# Side-chain changes in a minibinder for an ArsR family regulator

The target is an ArsR family transcriptional regulator from Micrococcales.

Target sequence: MKDELPTGLVLSDVKAELFKSMGHPVRIQVLEMLADGPVAVSRLRDDTGLEPSNLSQHLGVLRRQRLVIPSRQDGRLFYELSCPEVSSLLLSARSLLGTVLQSTRLTLKSVDVPAKEAVGH

Starting binder sequence: SMFEEGMDILELLFLIFLDDVSKVRQSGLGEEEKKEKIEKIKKSYRKMFKEIFKEWLPGQDELEEAFLKWAERQV

Folding the sequences together gives this model.
């Protein structure tokens, strides 16, 4: 049976919303920029090329899922990942993509080899 | 909700506005040039704040007027 949170939420639904919140190239770029520590919002703007209003909408999506947190230092605004598990998830996604692409190449190379022994008995 | 999402977006945009102003104030520019740049920043963000209200907070004319006045007083 599906896992349910104390509030009656279904965990699969919560996980789906988490992945939907991450499922945009800009939001992935932002999260990757934050992987090694706090980043000034001015840097996030420069590297994404986004207008402030568009960036605030993307950061809003990430903050609502508690993936990022803002802080101010010496009058300047920074963002950072809320926890190291966010970085671990990004690394796992990168590893998965590497495996899938490598598997695709191996599949293409193995076209000249019988797919399987039909009677592996 | 749409209202809660709009208020969140507005708050984040306001924080970025403060950062832009702080960047100018912390620069090595002369005081007159800082004033000119800060006024340009105010004009640009006022337009963006209005767009957020139009898209996410329709019908909130009193809140919009109060927010715009308040935000400019913060800098």
């Amino acid at each position: 049976m599906k896992d349910e949170l104390p509030t009656g939420l279904v965990l699969s639904d919560v996980k789906a919303e988490l992945f939907k919140s991450m499922g945009h190239p800009v939001r992935i770029q932002v999260l990757e920029m934050l992987a090694d520590g706090p980043v000034a919002v001015s840097r996030l703007r420069d590297d994404t090329g986004l207008e402030p209003s568009n960036l605030s909408q993307h950061l809003g999506v990430l903050r609502r899922q508690r993936l990022v947190i803002p802080s101010r230092q010496d009058g300047r605004l920074f963002y950072e990942l809320s926890c190291p598990e966010v970085s671990s998830l990004l690394l796992s996604a990168r590893s998965l993509l590497g495996t899938v692409l490598q598997s695709t190449r191996l599949t293409l190379k193995s076209v000249d080899v019988p797919a399987k022994e039909a009677v592996g008995h | 909700s749409m209202f809660e999402e709009g208020m969140d977006i507005l708050e984040l945009l306001f924080l970025i506005f403060l950062d832009d102003v702080s960047k100018v104030r912390q620069s090595g520019l002369g005081e007159e040039e800082k004033k000119e740049k800060i006024e340009k920043i105010k004009k640009s963000y006022r337009k963006m704040f209005k767009e957020i209200f139009k898209e996410w907070l329709p019908g909130q004319d009193e809140l919009e007027e109060a927010f715009l006045k308040w935000a400019e007083r913060q800098v």

All structures here are predicted, and every effect is computed at the modelled interface rather than measured.

## Glutamate 5 to leucine

Next to the starting design, the variant changing binder glutamate 5 to leucine is predicted to bind far worse. Glu5 lies against target Arg64, so losing its negative charge may matter. The variant cannot be reliably placed on the target, which leaves the cause uncertain.

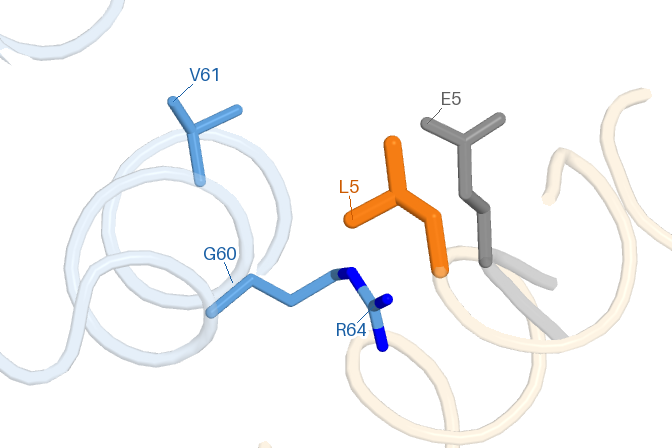
Glutamate 5 to leucine near target Gly60, Val61 and Arg64, with the old side chain gray, the new one orange and target residues blue. Here and below, any dashes link polar atoms that lie close in one sampled model; the discussion ignores those that don't recur across predictions.

## Leucine 12 to phenylalanine

Upon changing leucine 12 to phenylalanine, the complex is expected to form less readily. Leu12 touches target Ser56 and Leu59, and the ring also reaches Gly60, Arg63 and Tyr79. The added contact probably reflects crowding against the target helix.

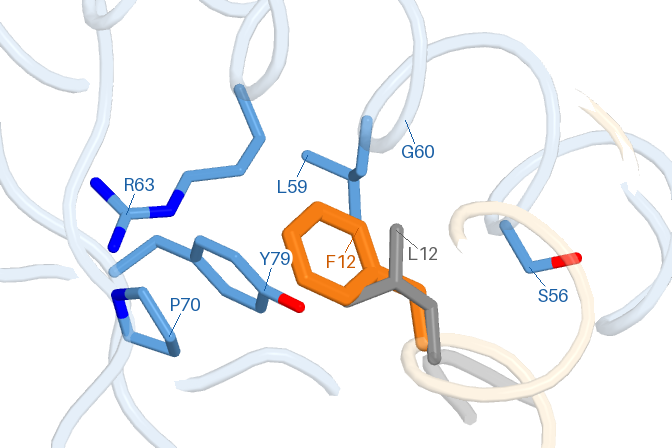
Leucine 12 to phenylalanine, with target Ser56, Leu59, Gly60, Arg63 and Tyr79.

## Isoleucine 52 to threonine

The predicted consequence of changing isoleucine 52 to threonine is weakened binding. Ile52, in the binder's second helix, only grazes target Gln57, and threonine makes no lasting contact. So small a loss hardly explains the result, and poorer packing within the binder may contribute.

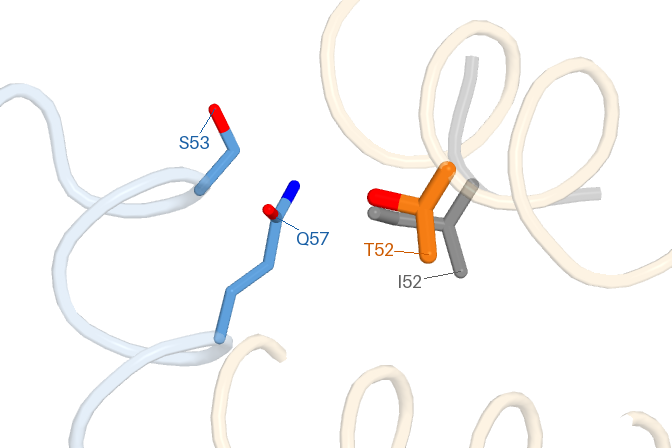
Isoleucine 52 to threonine, with target Ser53 and Gln57.

## Lysine 23 to glutamate

Changing lysine 23 to glutamate gives better predicted binding than the starting sequence. Both side chains rest against target Arg76, so the likely gain is electrostatic, with attraction replacing repulsion between like charges. This variant becomes the working design.

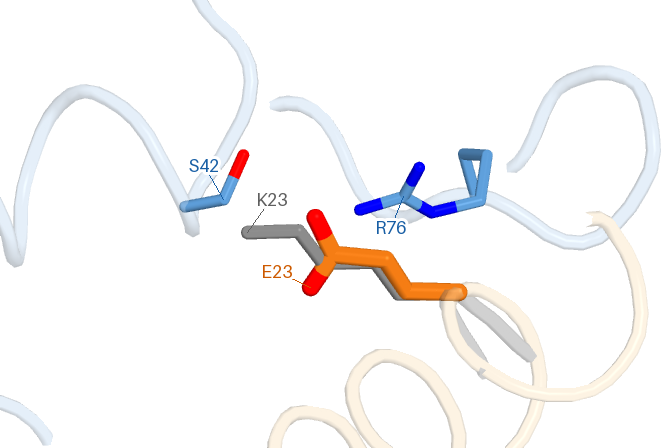
Lysine 23 to glutamate, with target Ser42 and Arg76.

## Leucine 12 to threonine

With the change of leucine 12 to threonine, the modelled complex forms more readily. Threonine still meets target Ser56 and Leu59 but gives up Arg63, which leucine touches in the working design. Binder Glu4 gains a salt bridge to target Arg64, and binder Leu13 shifts from target Ser53 to Ser56. A smaller residue may let the helices settle together, and Thr12 is carried forward.

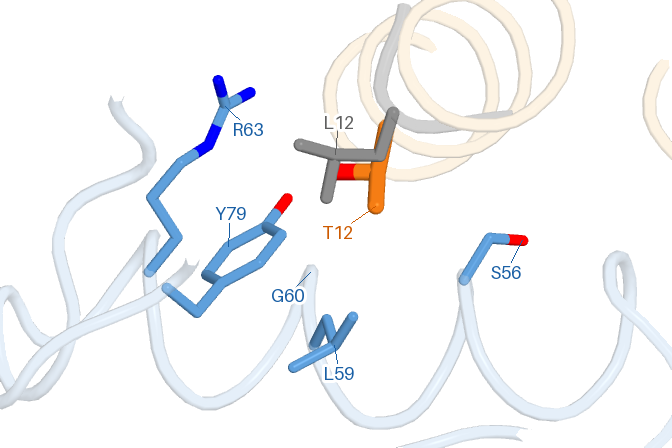
Leucine 12 to threonine, with target Ser56, Leu59 and Arg63.

## Isoleucine 9 to threonine

Changing isoleucine 9 to threonine leaves predicted binding about the same. Either residue contacts target Ser56 and Gln57, polar neighbours that apparently accept a hydroxyl group as well as a hydrocarbon. The working design retains Ile9.

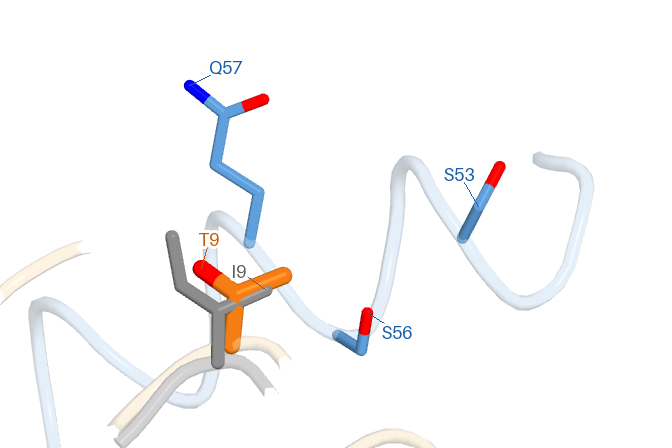
Isoleucine 9 to threonine, with target Ser53, Ser56 and Gln57.

## Glutamate 32 to lysine

Compared with the working design, the glutamate 32 to lysine variant is expected to bind about equally well. Neither side chain engages the target steadily from this second-helix position, so the reversed charge has no evident partner. Glu32 stays.

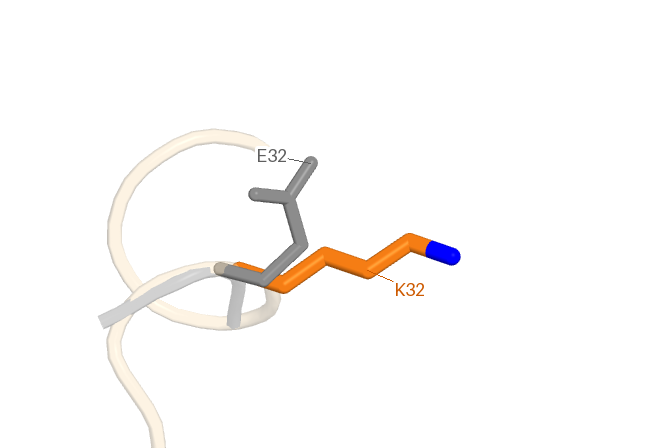
Glutamate 32 to lysine, with no target residue close enough to be drawn.

## Threonine 12 to alanine

Upon changing threonine 12 to alanine, the complex is predicted to form more readily. Alanine touches only target Ser56, but binder Asp8 now nestles against target Gly60 and Arg64, and binder Glu4 against the same arginine. Binder Gln26 loses contact with target Arg76. Trimming one side chain seems to bring its neighbours closer to the target, and Ala12 joins the working design.

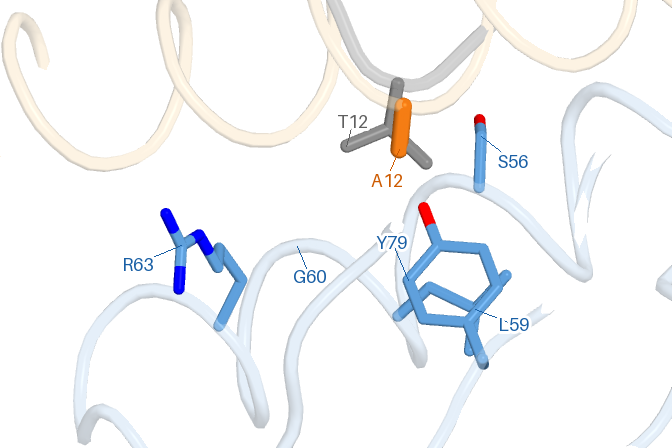
Threonine 12 to alanine, with target Ser56, Leu59 and Gly60.

## Isoleucine 16 to phenylalanine

The computed consequence of changing isoleucine 16 to phenylalanine is greatly weakened binding. Ile16 sits among target Val41, Arg45 and Ser56, and the ring additionally meets Pro52, Leu55, Leu59 and Leu77. This largely hydrophobic site suits it chemically but probably lacks room for a rigid aromatic group.

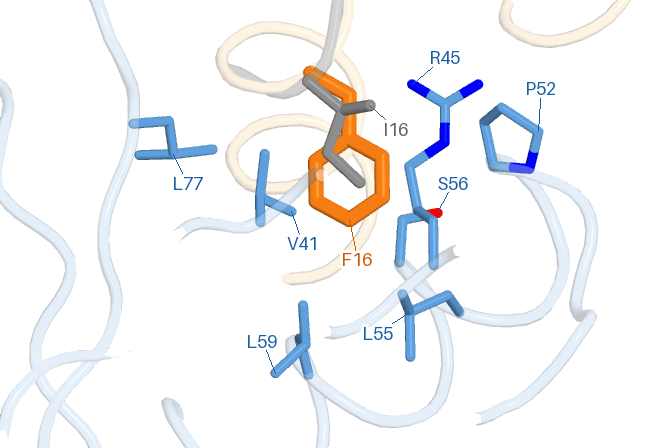
Isoleucine 16 to phenylalanine, with target Val41, Arg45, Leu55, Ser56 and Leu77.

## Glutamate 4 to tyrosine

The glutamate 4 to tyrosine variant roughly matches the working design in predicted binding. Tyrosine loses the salt bridge to target Arg64 but still lies against that residue. Aromatic rings can interact favorably with arginine, which may compensate. Glu4 is retained.

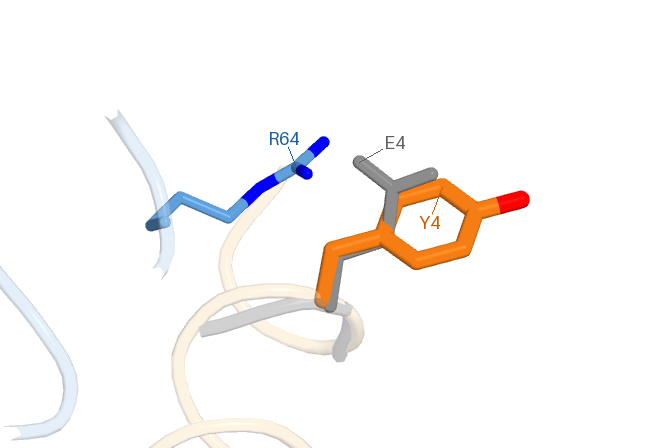
Glutamate 4 to tyrosine, with target Arg64.

## Aspartate 8 to glutamate

After the change of aspartate 8 to glutamate, the modelled complex forms about as readily. The longer acid keeps contact with target Gly60 and Arg64 but loses the salt bridge, suggesting that this exact pairing is dispensable. Asp8 stays.

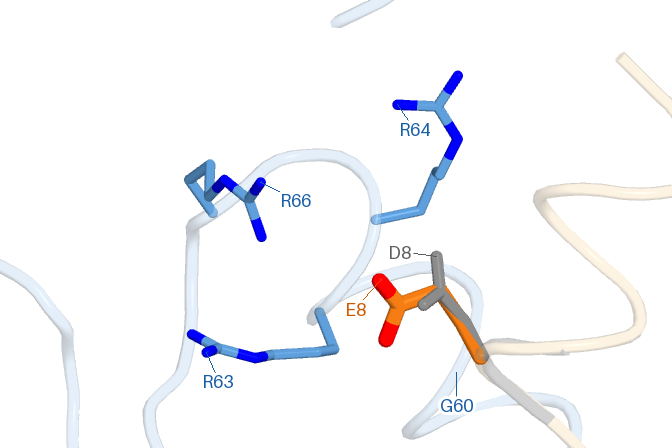
Aspartate 8 to glutamate, with target Gly60, Arg63 and Arg64.

## Leucine 13 to tyrosine

Changing leucine 13 to tyrosine sharply weakens predicted binding. Leu13 fits against target Pro52 and Ser56, whereas no dependable bound arrangement emerges for the variant. The longer, polar-tipped ring may be too large to lie so near the target helix.

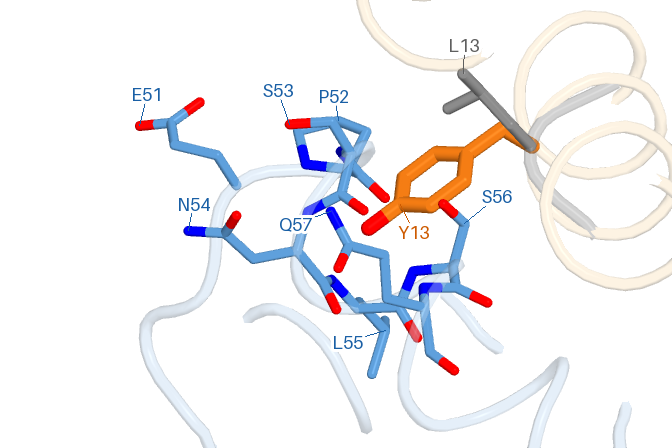
Leucine 13 to tyrosine, overlaid on the earlier design's pose, with target Pro52, Ser53 and Ser56.

## Leucine 18 to methionine

Next to the working design, the leucine 18 to methionine variant is predicted to bind about equally well. Methionine gives up leucine's contact with target Arg72, while binder Ile16 picks up target Leu55. The lost contact appears minor or offset, and Leu18 is kept.

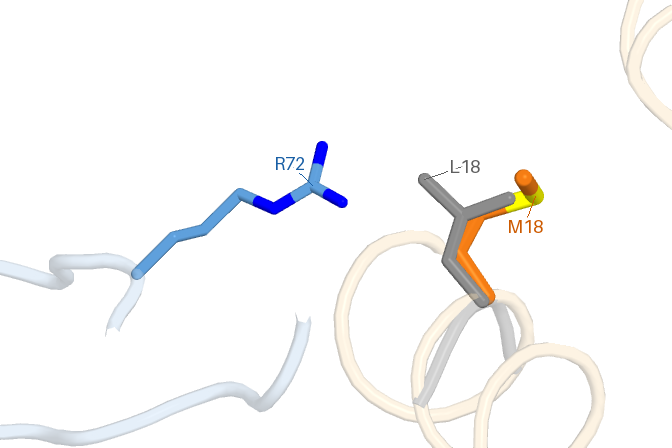
Leucine 18 to methionine, with target Arg72.

## Isoleucine 16 to alanine

Upon changing isoleucine 16 to alanine, the complex is expected to form far less readily. Alanine loses target Val41 and Arg45 and merely brushes Ser56 and Leu77. Binder Ser22 loses its hydrogen bond to target Arg72, and a new salt bridge from binder Glu11 to target Arg63 does not compensate. Alanine probably underfills the site that phenylalanine overfills.

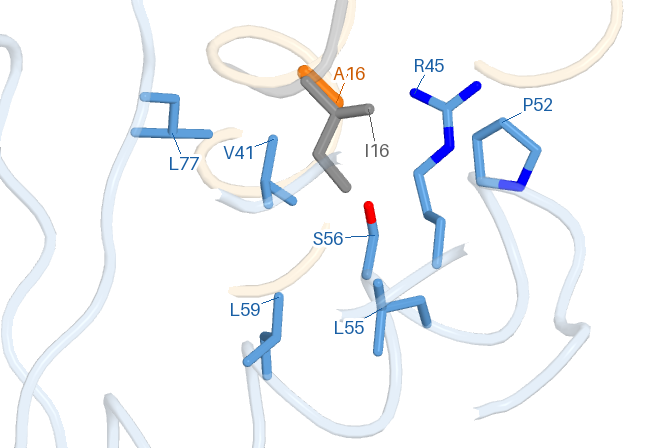
Isoleucine 16 to alanine, with target Val41, Arg45, Ser56 and Leu77.

## Isoleucine 9 to threonine, alongside Ala12

Changing isoleucine 9 to threonine, now with Ala12 in the binder, again roughly preserves predicted binding. Contacts with target Ser56 and Gln57 persist, so the tolerance holds with either neighbour at position 12. Ile9 stays.

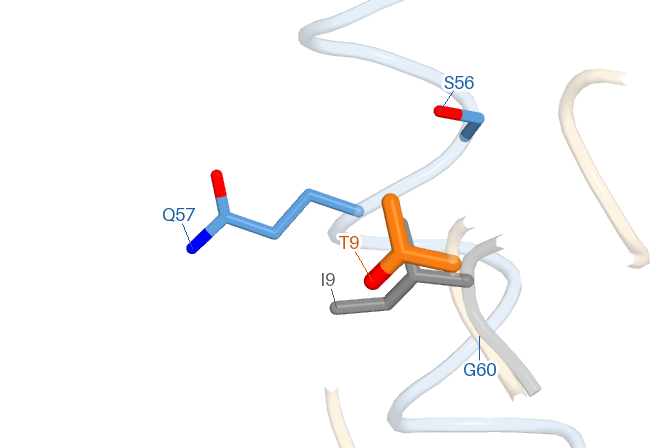
Isoleucine 9 to threonine, with target Ser56, Gln57 and Gly60.

## Alanine 12 to glycine

The alanine 12 to glycine variant is predicted to bind worse than the working design. Alanine rests on target Ser56, while glycine only skims Ser56 and Arg63. Binder Glu4 and Asp8 lose target Arg64 and Gly60 respectively, although binder Glu5 gains a salt bridge to target Arg64, and Asp8 one to Arg63. Alanine's methyl group may both seat the helix and stabilize it.

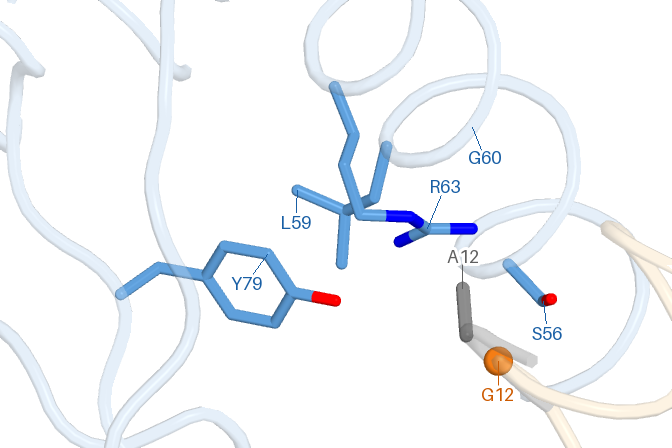
Alanine 12 to glycine, with target Ser56, Gly60 and Arg63.

## Tyrosine 45 to phenylalanine

With the change of binder tyrosine 45 to phenylalanine, the modelled complex forms much less readily. Tyr45 reaches from the second helix to target Pro52, and this contact lapses without the hydroxyl, although binder Ile52 gains target Ser53. The hydroxyl may position the ring, but no hydrogen bond to the target is seen that would explain so large a loss.

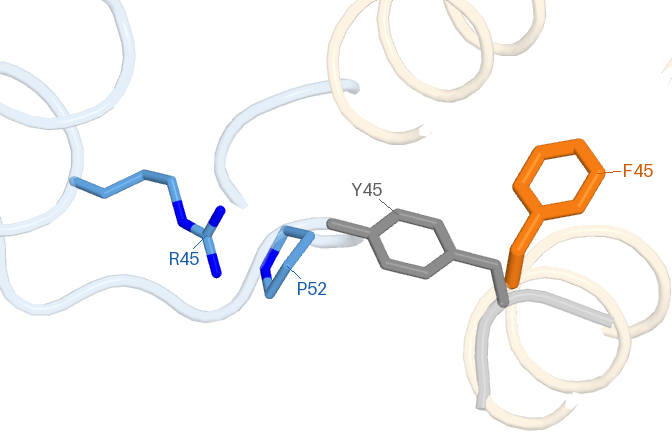
Binder tyrosine 45 to phenylalanine, with target Arg45 and Pro52.

## Aspartate 19 to glutamate

The expected consequence of changing aspartate 19 to glutamate is much weaker binding. Glutamate still touches target Val41, Arg76 and Leu77 and hydrogen-bonds to the Leu77 backbone, but the salt bridge to Arg76 disappears. Binder Ser22 loses its hydrogen bonds to target Arg72 and Gly75, and binder Glu23 leaves target Arg76. One extra methylene apparently displaces the surrounding polar network.

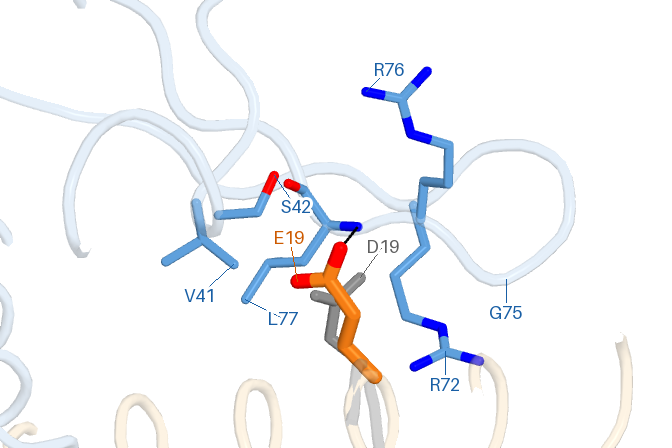
Aspartate 19 to glutamate, with target Val41, Arg72, Gly75, Arg76 and Leu77.

## Leucine 18 to glutamate

Beside the working design, the leucine 18 to glutamate variant is computed to bind about equally well. A salt bridge replaces leucine's contact with target Arg72, but binder Ser22 loses its hydrogen bond to that arginine. Binder Ile16 also gains target Leu55. These effects may cancel, and Leu18 stays.

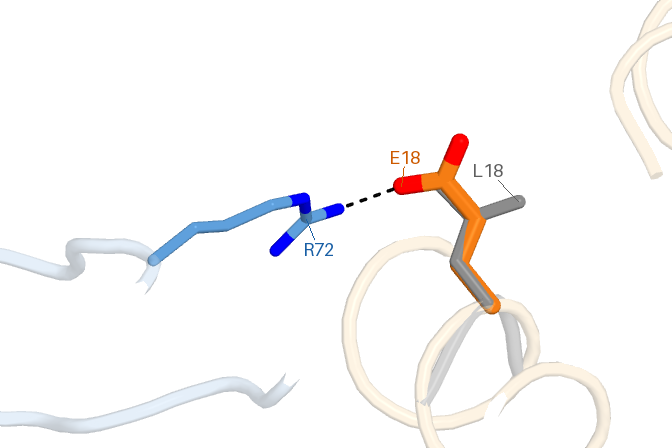
Leucine 18 to glutamate, with target Arg72.

## The resulting design

The best design overall carries two changes, leucine 12 to alanine and lysine 23 to glutamate, and is predicted to bind far better than the start. Its interface is modelled with confidence.

Final binder sequence: SMFEEGMDILEALFLIFLDDVSEVRQSGLGEEEKKEKIEKIKKSYRKMFKEIFKEWLPGQDELEEAFLKWAERQV

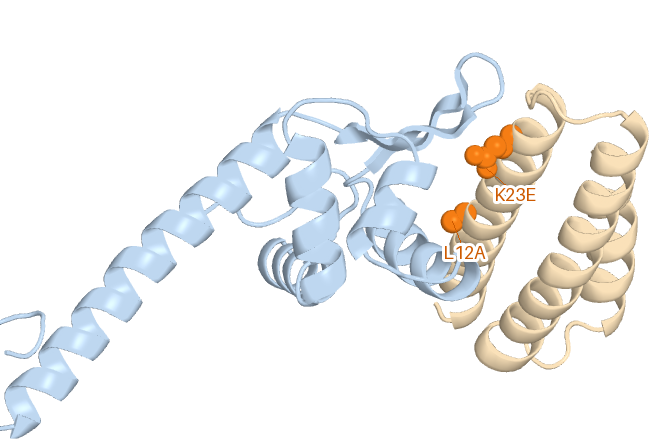
The whole final complex, with the target pale blue, the binder pale orange and the side chains that differ from the start as orange spheres.

## What the target wants from a binder

The predictions favor a first helix whose side chains are closely sized to the surface around target Ser56. That means alanine at binder position 12, where glycine and the larger residues tried fare less well, and medium aliphatic residues at Leu13 and Ile16. From the second helix, binder Tyr45 and Met48 cover target Pro52, with tyrosine strongly preferred to phenylalanine.

They also favor acids facing the target's arginines. Binder Asp19 pairs with target Arg76 and the Leu77 backbone, supported by binder Ser22 and Glu23. Binder Asp20, never varied, pairs with target Arg45, and binder Glu4 and Asp8 with target Arg64. Positions 4, 8, 9, 18 and 32 tolerate the changes tried without clear gain.

The predictions argue against aromatic bulk at binder positions 12, 13 and 16, alanine at 16, a longer acid at 19, lysine at 23, leucine at 5 and threonine at 52.